Q: How does this starting minibinder sit on its target, L-rhamnose mutarotase from Gammaproteobacteria?

Target: MSQTQQYCLILTLRDDAELIRQYDEYHQAGNVWPEVIKNICESGILDMQIYRHGEILVLLITASELFSFENMALRDRNNPKVVEWEQLMNRFHAVDDMTTTHKKWNVAKNVFDLKQHLISKG

Starting binder: QEFKTFDEAMEYARKEYEEAKKEAIENGEDPEEFERNNYSMFKEYAIYFLRQKKKNGGSLSDEDRDDVIAFLAGQF

Here is the predicted structure of the unmutated complex.
Amino acid sequence: MSQTQQYCLILTLRDDAELIRQYDEYHQAGNVWPEVIKNICESGILDMQIYRHGEILVLLITASELFSFENMALRDRNNPKVVEWEQLMNRFHAVDDMTTTHKKWNVAKNVFDLKQHLISKG
Amino acid sequence: QEFKTFDEAMEYARKEYEEAKKEAIENGEDPEEFERNNYSMFKEYAIYFLRQKKKNGGSLSDEDRDDVIAFLAGQF
């Protein structure tokens, strides 16, 4: 059975009501650029959801066992529309200069997984 | 150049980027055009780090894995 990998990440948006509204709008169905969606799927990501509460984002990623960080980085580098989209997202992520921080998202620690506590393991 | 952690690779990339940007501005280049043309530099160093780790027979540490996925998530 293929094993998937799951990531939960947190980001704080700029605390500006209009920018937050625009962030939501860009991520509505039909507004995300097709090239971005294709890039996500072709990188081996099986599922992705972004939740927002106020200025806090929670990003959930499920990646296939075939997912490769190197392959995704290569695809991102070689895709001008994805690069353009990422630069647009920096407007919302409170990035003043692309060189001040490379980590806008922070990985959240998984502290409880019910499956690991079930008595039937095998 | 050998990097022990992903953070080291990204810090090196940041310094290289700042130096190149400074020279480009002194030569009259538009800062926004420089950023657009050189945005991929950070992804290049990320790729270099990942290939270095694979070549040395190592797997990513938990911290490096977290840092790489956080970096790649930047488009979201």
């Amino acid at each position: 059975m293929s094993q998937t990998q799951q990531y939960c990440l947190i980001l704080t948006l700029r605390d500006d009501a209009e920018l937050i509204r625009q962030y939501d709008e860009y991520h509505q169905a039909g507004n995300v650029w097709p090239e971005v969606i294709k890039n996500i799927c072709e990188s081996g990501i099986l599922d992705m959801q972004i939740y927002r509460h106020g200025e806090i984002l929670v990003l959930l990623i499920t990646a296939s066992e075939l997912f490769s960080f190197e392959n995704m980085a290569l695809r991102d580098r070689n895709n001008p529309k994805v690069v353009e989209w990422e630069q647009l997202m920096n407007r919302f992520h409170a990035v003043d200069d692309m060189t001040t921080t490379h980590k806008k998202w922070n990985v959240a620690k998984n502290v409880f997984d019910l499956k690991q506590h079930l008595i039937s393991k095998g | 150049q050998e990097f022990k952690t992903f953070d080291e690779a990204m810090e090196y990339a940041r310094k290289e980027y700042e130096e190149a940007k400074k020279e480009a501005i002194e030569n009259g280049e538009d800062p926004e055009e420089f950023e657009r043309n050189n945005y991929s530099m950070f992804k290049e160093y990320a790729i270099y780090f990942l290939r270095q780790k694979k070549k040395n027979g190592g797997s990513l540490s938990d911290e490096d894995r977290d840092d790489v996925i956080a970096f790649l998530a930047g488009q979201f």

A: The binder's second helix lies along target Phe69 to Arg77, and its first touches the target loop around Thr99. Its third helix rests against target Phe69 and Trp105, leading to a short tail that places binder Phe76 among target Ile40, Met48 and Leu59. All structures and binding effects here are computed, and none has been tested experimentally.

Q: Taking that as the reference, what does the binder edit Phe76→Tyr do?

A: Predicted affinity increases, and this variant becomes the reference. The residue keeps its backbone hydrogen bonds to target Tyr23 and His27, while its ring stays against Ile40 and Met48 and trades Leu59 for Met72. The added hydroxyl has no evident partner, so the cause of the gain is unclear.

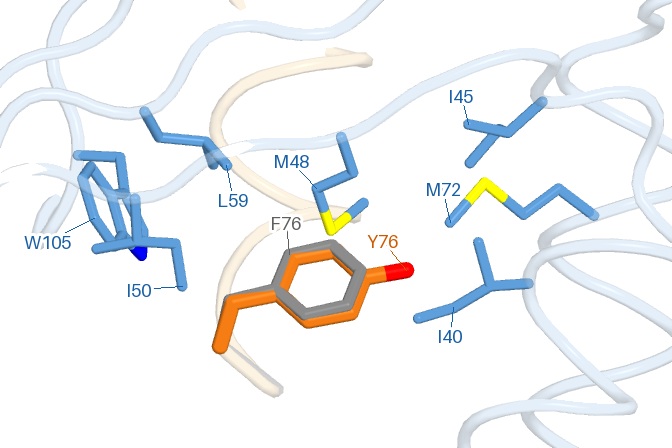
Phe76→Tyr, with the old side chain gray, the new one orange and target residues, including Ile40, Met48 and Met72, blue. Throughout, dashed lines are the polar contacts of just the one model drawn; the discussion ignores those that don't recur across predictions.

Q: What about Arg14→Tyr, Ser40→Ala and Glu44→Asp?

A: Together they are predicted to be helpful, and all three join the reference. Binder Arg14 touched target Thr99, whereas tyrosine lies against Met98 and hydrogen-bonds to its backbone. Binder Ala40 gains contact with target Arg77, and binder Asp44 preserves the salt bridge to it. Either new contact could contribute, but no edit can be credited alone.

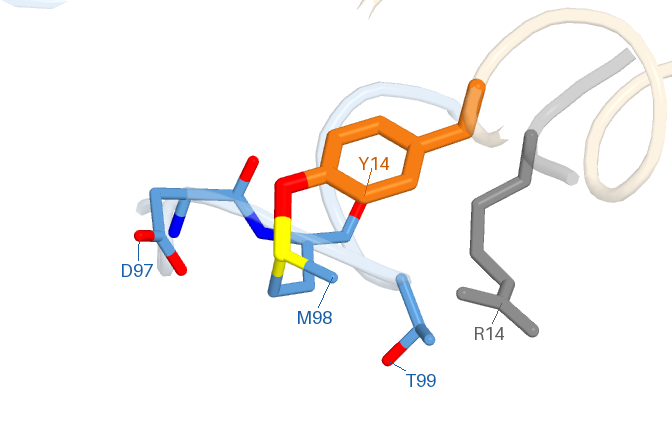
Arg14→Tyr beside target Asp97, Met98 and Thr99.

Q: And Phe71→Asp, Gln75→Asn and Tyr76→Lys?

A: Predicted binding is much weaker. Binder residue 71 still touches target His102, but residue 75 exchanges its hydrogen bonds to target Asp76 and Trp85 for Glu86 and Asn90. The lysine loses target Tyr23, Ile40 and Met72, and putting its charge in a largely nonpolar pocket may be costly.

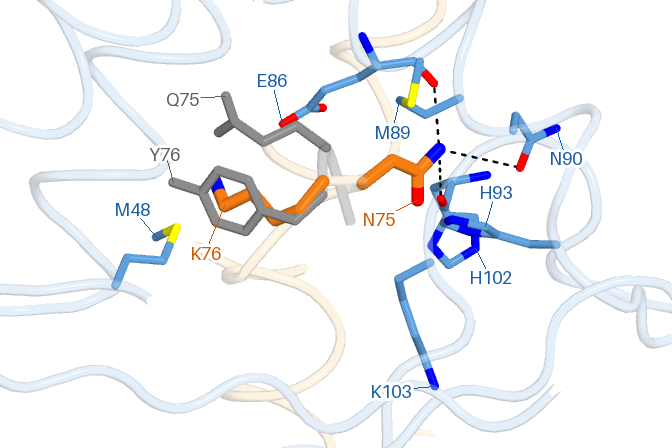
Tyr76→Lys and Gln75→Asn with target Met48, Glu86, Asn90 and His93.

Q: How does Ala40→Trp fare?

A: It is computed to be unfavorable. Tryptophan touches target Arg77 just as alanine did, while binder Lys43 loses target Val83. The extra bulk finds no new partner and may disturb its neighbor.

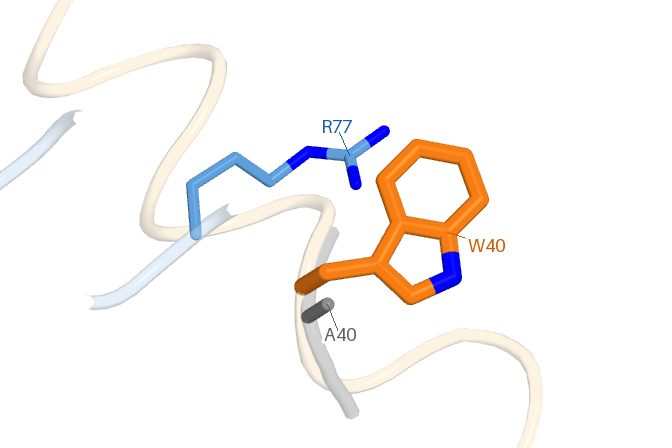
Ala40→Trp next to target Arg77.

Q: What follows from Arg51→Glu, Leu72→Trp and Tyr76→Phe?

A: Predicted affinity decreases sharply. Reversing the charge at binder position 51 removes its salt bridge to target Glu70. The tryptophan leaves target Phe69 and Ala73 for Ile45, Met48, Ile61 and Asp76, and the phenylalanine undoes the earlier tyrosine edit, losing target Met72. Each may share in the loss.

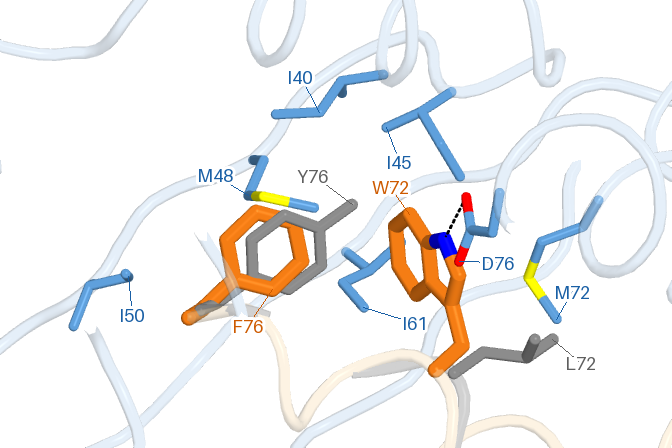
Tyr76→Phe and Leu72→Trp among target Ile45, Met48, Ile61 and Met72.

Q: What about Met10→Phe, Asp44→Glu and Tyr76→Arg?

A: The variant is predicted to be very damaging. Binder positions 10 and 44 keep their target partners, His102 and Arg77. The new arginine forms a salt bridge with target Asp76 but loses Tyr23 and Ile40, suggesting that even a paired charge suits this pocket poorly.

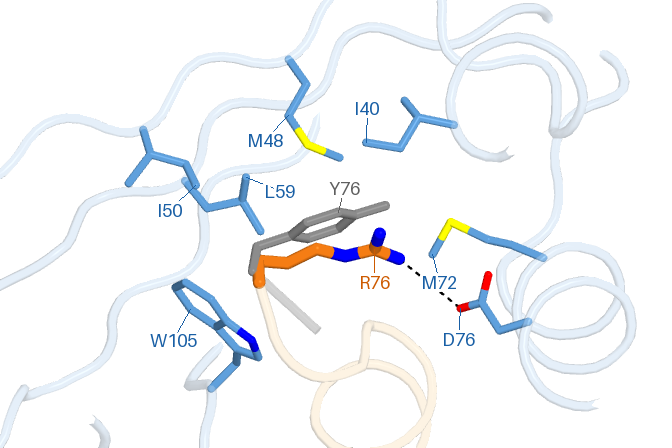
Tyr76→Arg with target Met48, Met72, Asp76 and Trp105.

Q: And Leu72→Phe by itself?

A: It is predicted to be very harmful. Leucine fitted against target Phe69, Met72 and Ala73. The ring loses Phe69, and binder Tyr76 also parts from target Met72. Since tryptophan lost target Phe69 too, aromatic side chains probably have an unsuitable size or shape here.

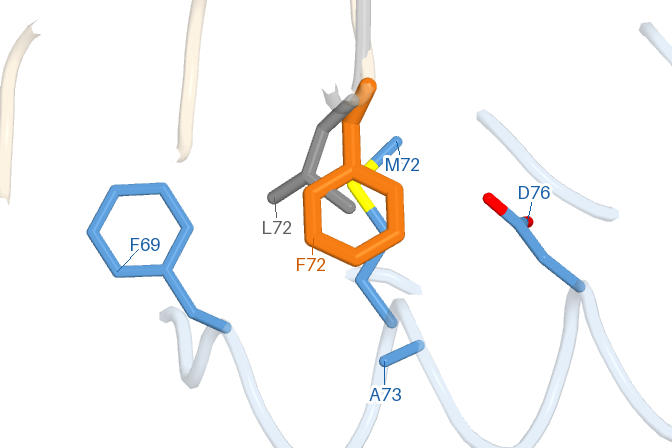
Leu72→Phe beside target Phe69, Met72 and Ala73.

Q: What does Tyr76→Leu do?

A: It is predicted to be tolerated, with no clear gain, so the reference keeps tyrosine. Leucine retains the backbone hydrogen bonds and target Met48, swapping Ile40 and Met72 for Ile50, Leu59 and Trp105. The pocket apparently accepts more than one nonpolar arrangement and does not require a ring.

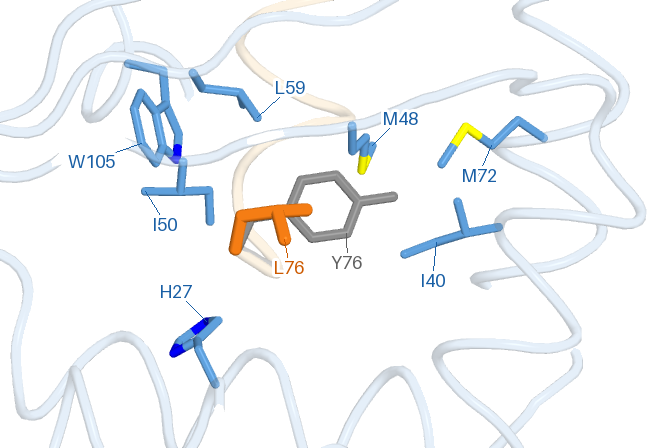
Tyr76→Leu among target Met48, Ile50, Leu59 and Trp105.

Q: How do Tyr14→Glu, Ala73→Tyr and Gln75→Asn compare?

A: The combination is computed to be strongly unfavorable. The glutamate gives up target Met98 and sits near Asp97, a like charge. Binder Tyr73 loses alanine's contact and backbone hydrogen bond with target Trp105, reaching Ile45, Ile61 and Met72 instead. The asparagine bonds to target Lys104 in place of Asp76. Repulsion and crowding are both plausible causes.

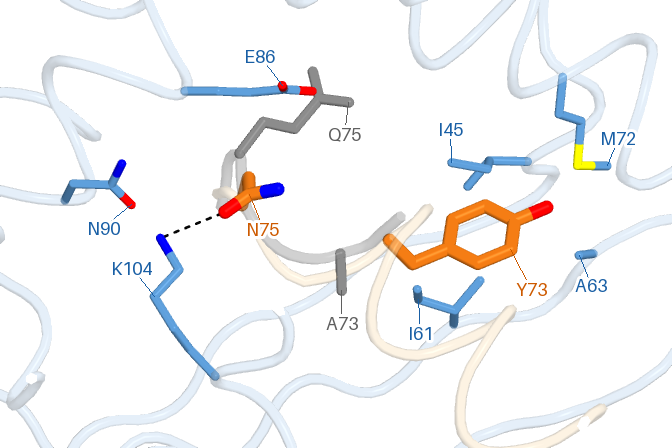
Gln75→Asn and Ala73→Tyr with target Ile45, Ile61, Glu86 and Lys104.

Q: What about Gln75→Ala?

A: It is predicted to be harmless, though it is not carried forward. The hydrogen bond to target Asp76 disappears, while the backbone bond to Trp85 and the contact with Glu86 remain. Glutamine's amide thus seems dispensable, perhaps because its bond only repays the cost of shedding water.

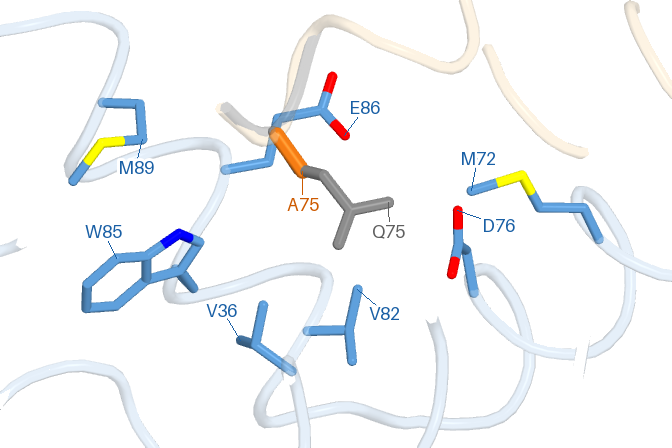
Gln75→Ala near target Asp76, Trp85 and Glu86.

Q: And Arg51→Phe?

A: Predicted affinity is about unchanged, and the reference stands. The ring lies against target Glu70 and Leu74 as arginine did, but neither it nor binder Lys54 now forms a salt bridge with Glu70. Covering this patch may matter more than pairing its charge, and the earlier glutamate did neither.

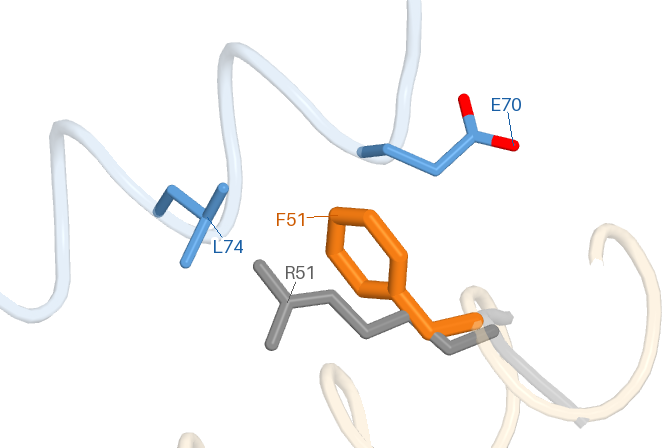
Arg51→Phe beside target Glu70 and Leu74.

Q: What happens with Tyr39→Asp, Leu50→Ile and Ala73→Lys?

A: Predicted binding is far weaker, and the binder's placement is too uncertain to describe new contacts. In the reference, binder Tyr39 hydrogen-bonds to target Glu86 and Asn90, binder Leu50 touches target Phe69 and Glu70, and binder Ala73 meets target Trp105. An acid near Glu86 or a long lysine against Trp105 could be disruptive, but that is conjecture.

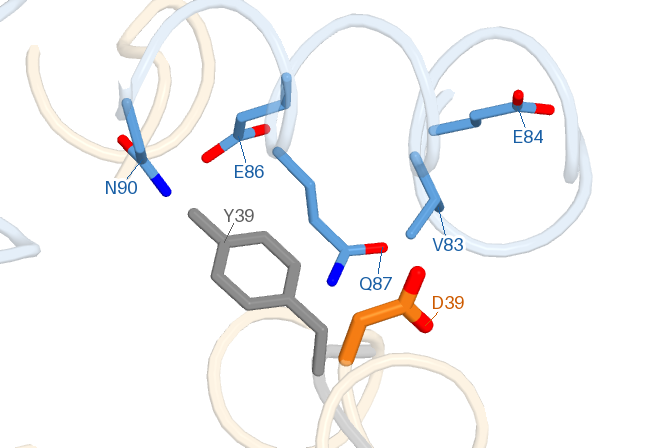
Tyr39→Asp, overlaid on the reference pose, with target Val83, Glu86, Gln87 and Asn90.

Q: What about Glu35→Asp, Lys43→Leu and Tyr76→Met?

A: The set is predicted to be tolerated, without displacing the reference. Binder residue 35, which only grazed target Gln87, gains a backbone hydrogen bond to it. Leucine loses lysine's salt bridge to target Glu86 but stays against Asp76 and Arg77. Methionine keeps the tail's bonds to target Tyr23 and His27 and touches Met48 and Ile50, much like leucine before it. Gains and losses may cancel.

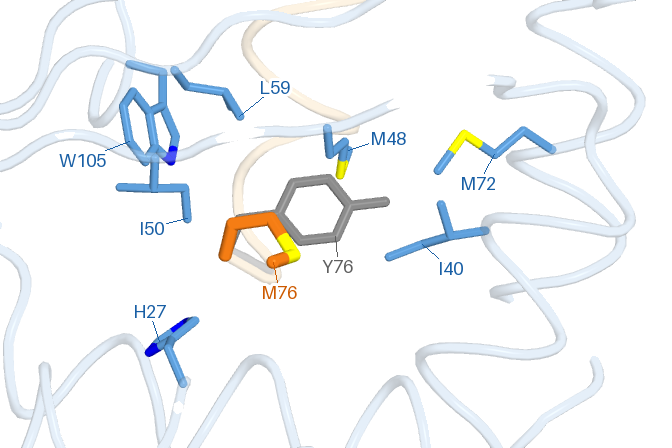
Tyr76→Met with target His27, Met48 and Ile50.

Q: How do Arg65→Asn, Ile69→Phe and Gln75→His fare?

A: Predicted affinity decreases greatly. The asparagine still touches target Phe69, the phenylalanine adds target Leu9, Ile61 and Phe67, and the histidine loses the bond to target Asp76 while reaching Val82. Binder Lys43 and Arg51 slip off target Val83 and Leu74, respectively. The rings may cause crowding, but the contacts do not readily explain so large a drop.

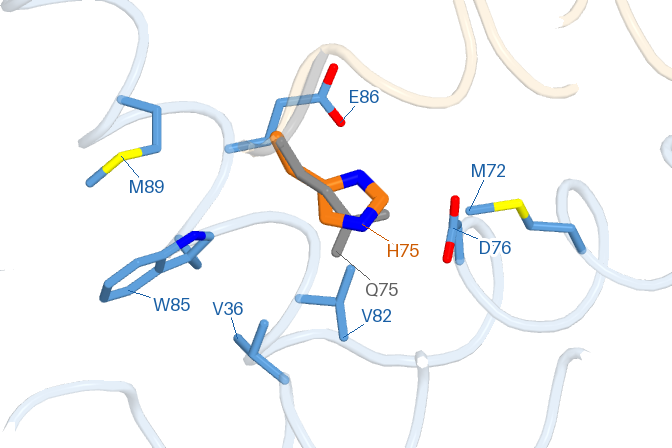
Gln75→His among target Asp76, Val82, Trp85 and Glu86.

Q: And Asp66→Leu?

A: It is computed to be neutral and is not kept. Leucine retains target Val107 and adds Tyr7, while binder Tyr76 loses target Met72. Extra nonpolar contact here brings no evident net benefit.

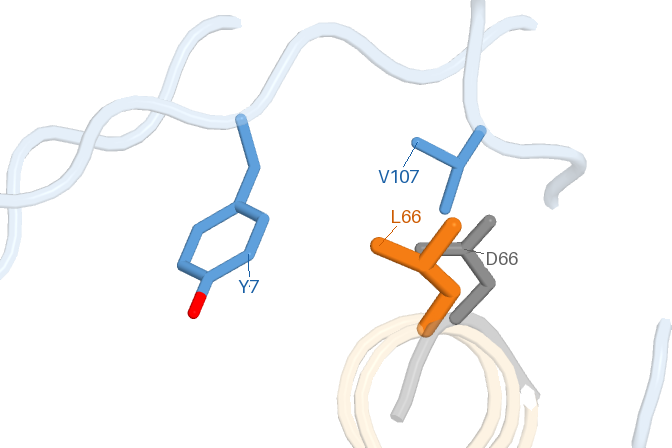
Asp66→Leu beside target Tyr7 and Val107.

Q: What do Ala40→Ser, Lys43→Tyr and Gln75→Leu do?

A: They are predicted to be harmful together. Serine still touches target Arg77, tyrosine replaces the salt bridge to target Glu86 with a hydrogen bond, and leucine trades the bond to target Asp76 for contact with Val82. Binder Asp7 also loses its hydrogen bond to target His102. No single cause stands out.

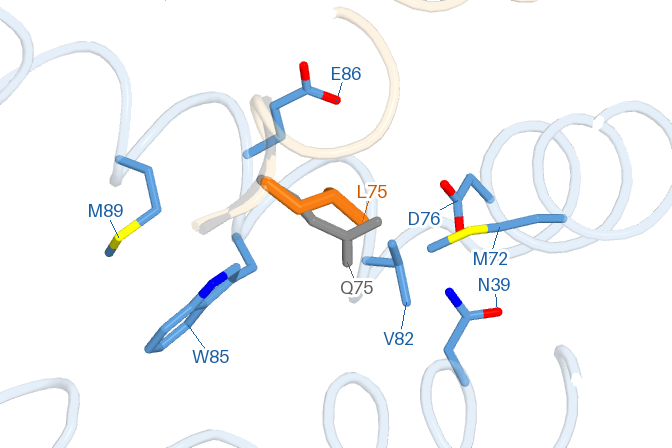
Gln75→Leu near target Asp76, Val82, Trp85 and Glu86.

Q: What about Tyr76→Gln?

A: Predicted binding is weaker. Glutamine still hydrogen-bonds to target Tyr23 and His27 and touches Met48, but exchanges Ile40 and Met72 for Ile50. Leucine lost those same partners without a penalty, so the polar amide in nonpolar surroundings is the likelier problem.

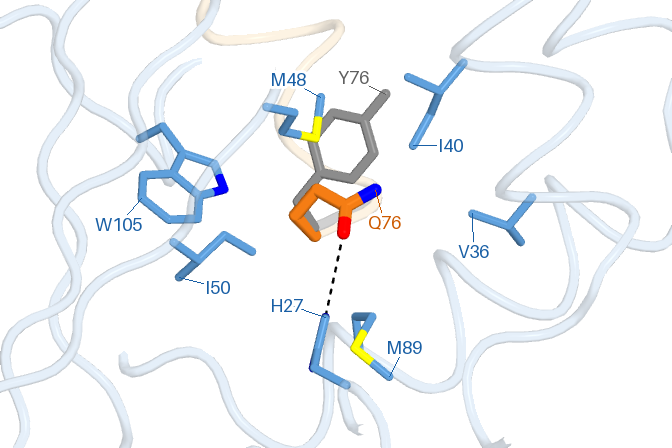
Tyr76→Gln with target His27, Ile40, Met48 and Ile50.

Q: Which design comes out best overall?

A: The one carrying Arg14→Tyr, Ser40→Ala, Glu44→Asp and Phe76→Tyr. Its predicted binding is much stronger than the starting design's, and its interface is modeled with confidence.

Final binder: QEFKTFDEAMEYAYKEYEEAKKEAIENGEDPEEFERNNYAMFKDYAIYFLRQKKKNGGSLSDEDRDDVIAFLAGQY

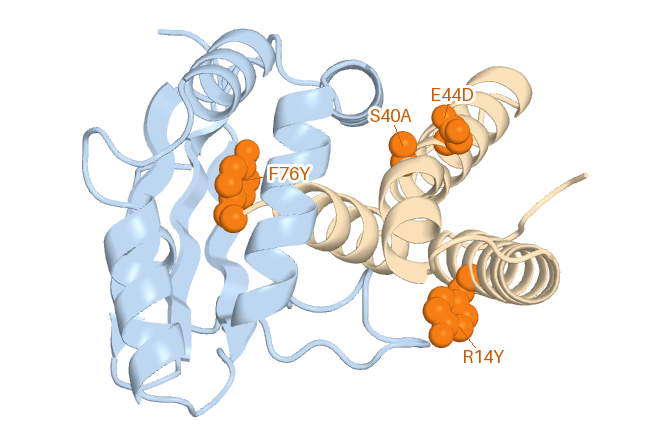
The final complex, with the target pale blue, the binder pale orange and side chains that differ from the start as orange spheres.

Q: So what does this target want from a binder?

A: The predictions favor a tail held by backbone hydrogen bonds, with a largely nonpolar residue 76 against target Met48. Tyrosine beats phenylalanine, and leucine does about as well as tyrosine, as does methionine within a combination. Nearby, they favor binder Leu72 against target Phe69 and probably a small Ala73 against target Trp105. Further out, binder Tyr39 meets target Glu86, binder Ile47, Leu50 and Ile69 supply nonpolar contact, and binder Tyr14, Ala40 and Asp44 are favored as a group facing target Met98 and Arg77. Binder positions 51, 66 and 75 each accept a nonpolar replacement.

The predictions disfavor aromatic rings at binder position 72, tryptophan at 40 and glutamine at 76. On the less certain evidence of combined edits, they also argue against positive charge at 76, bulk at 73, and acids facing the target's acidic residues.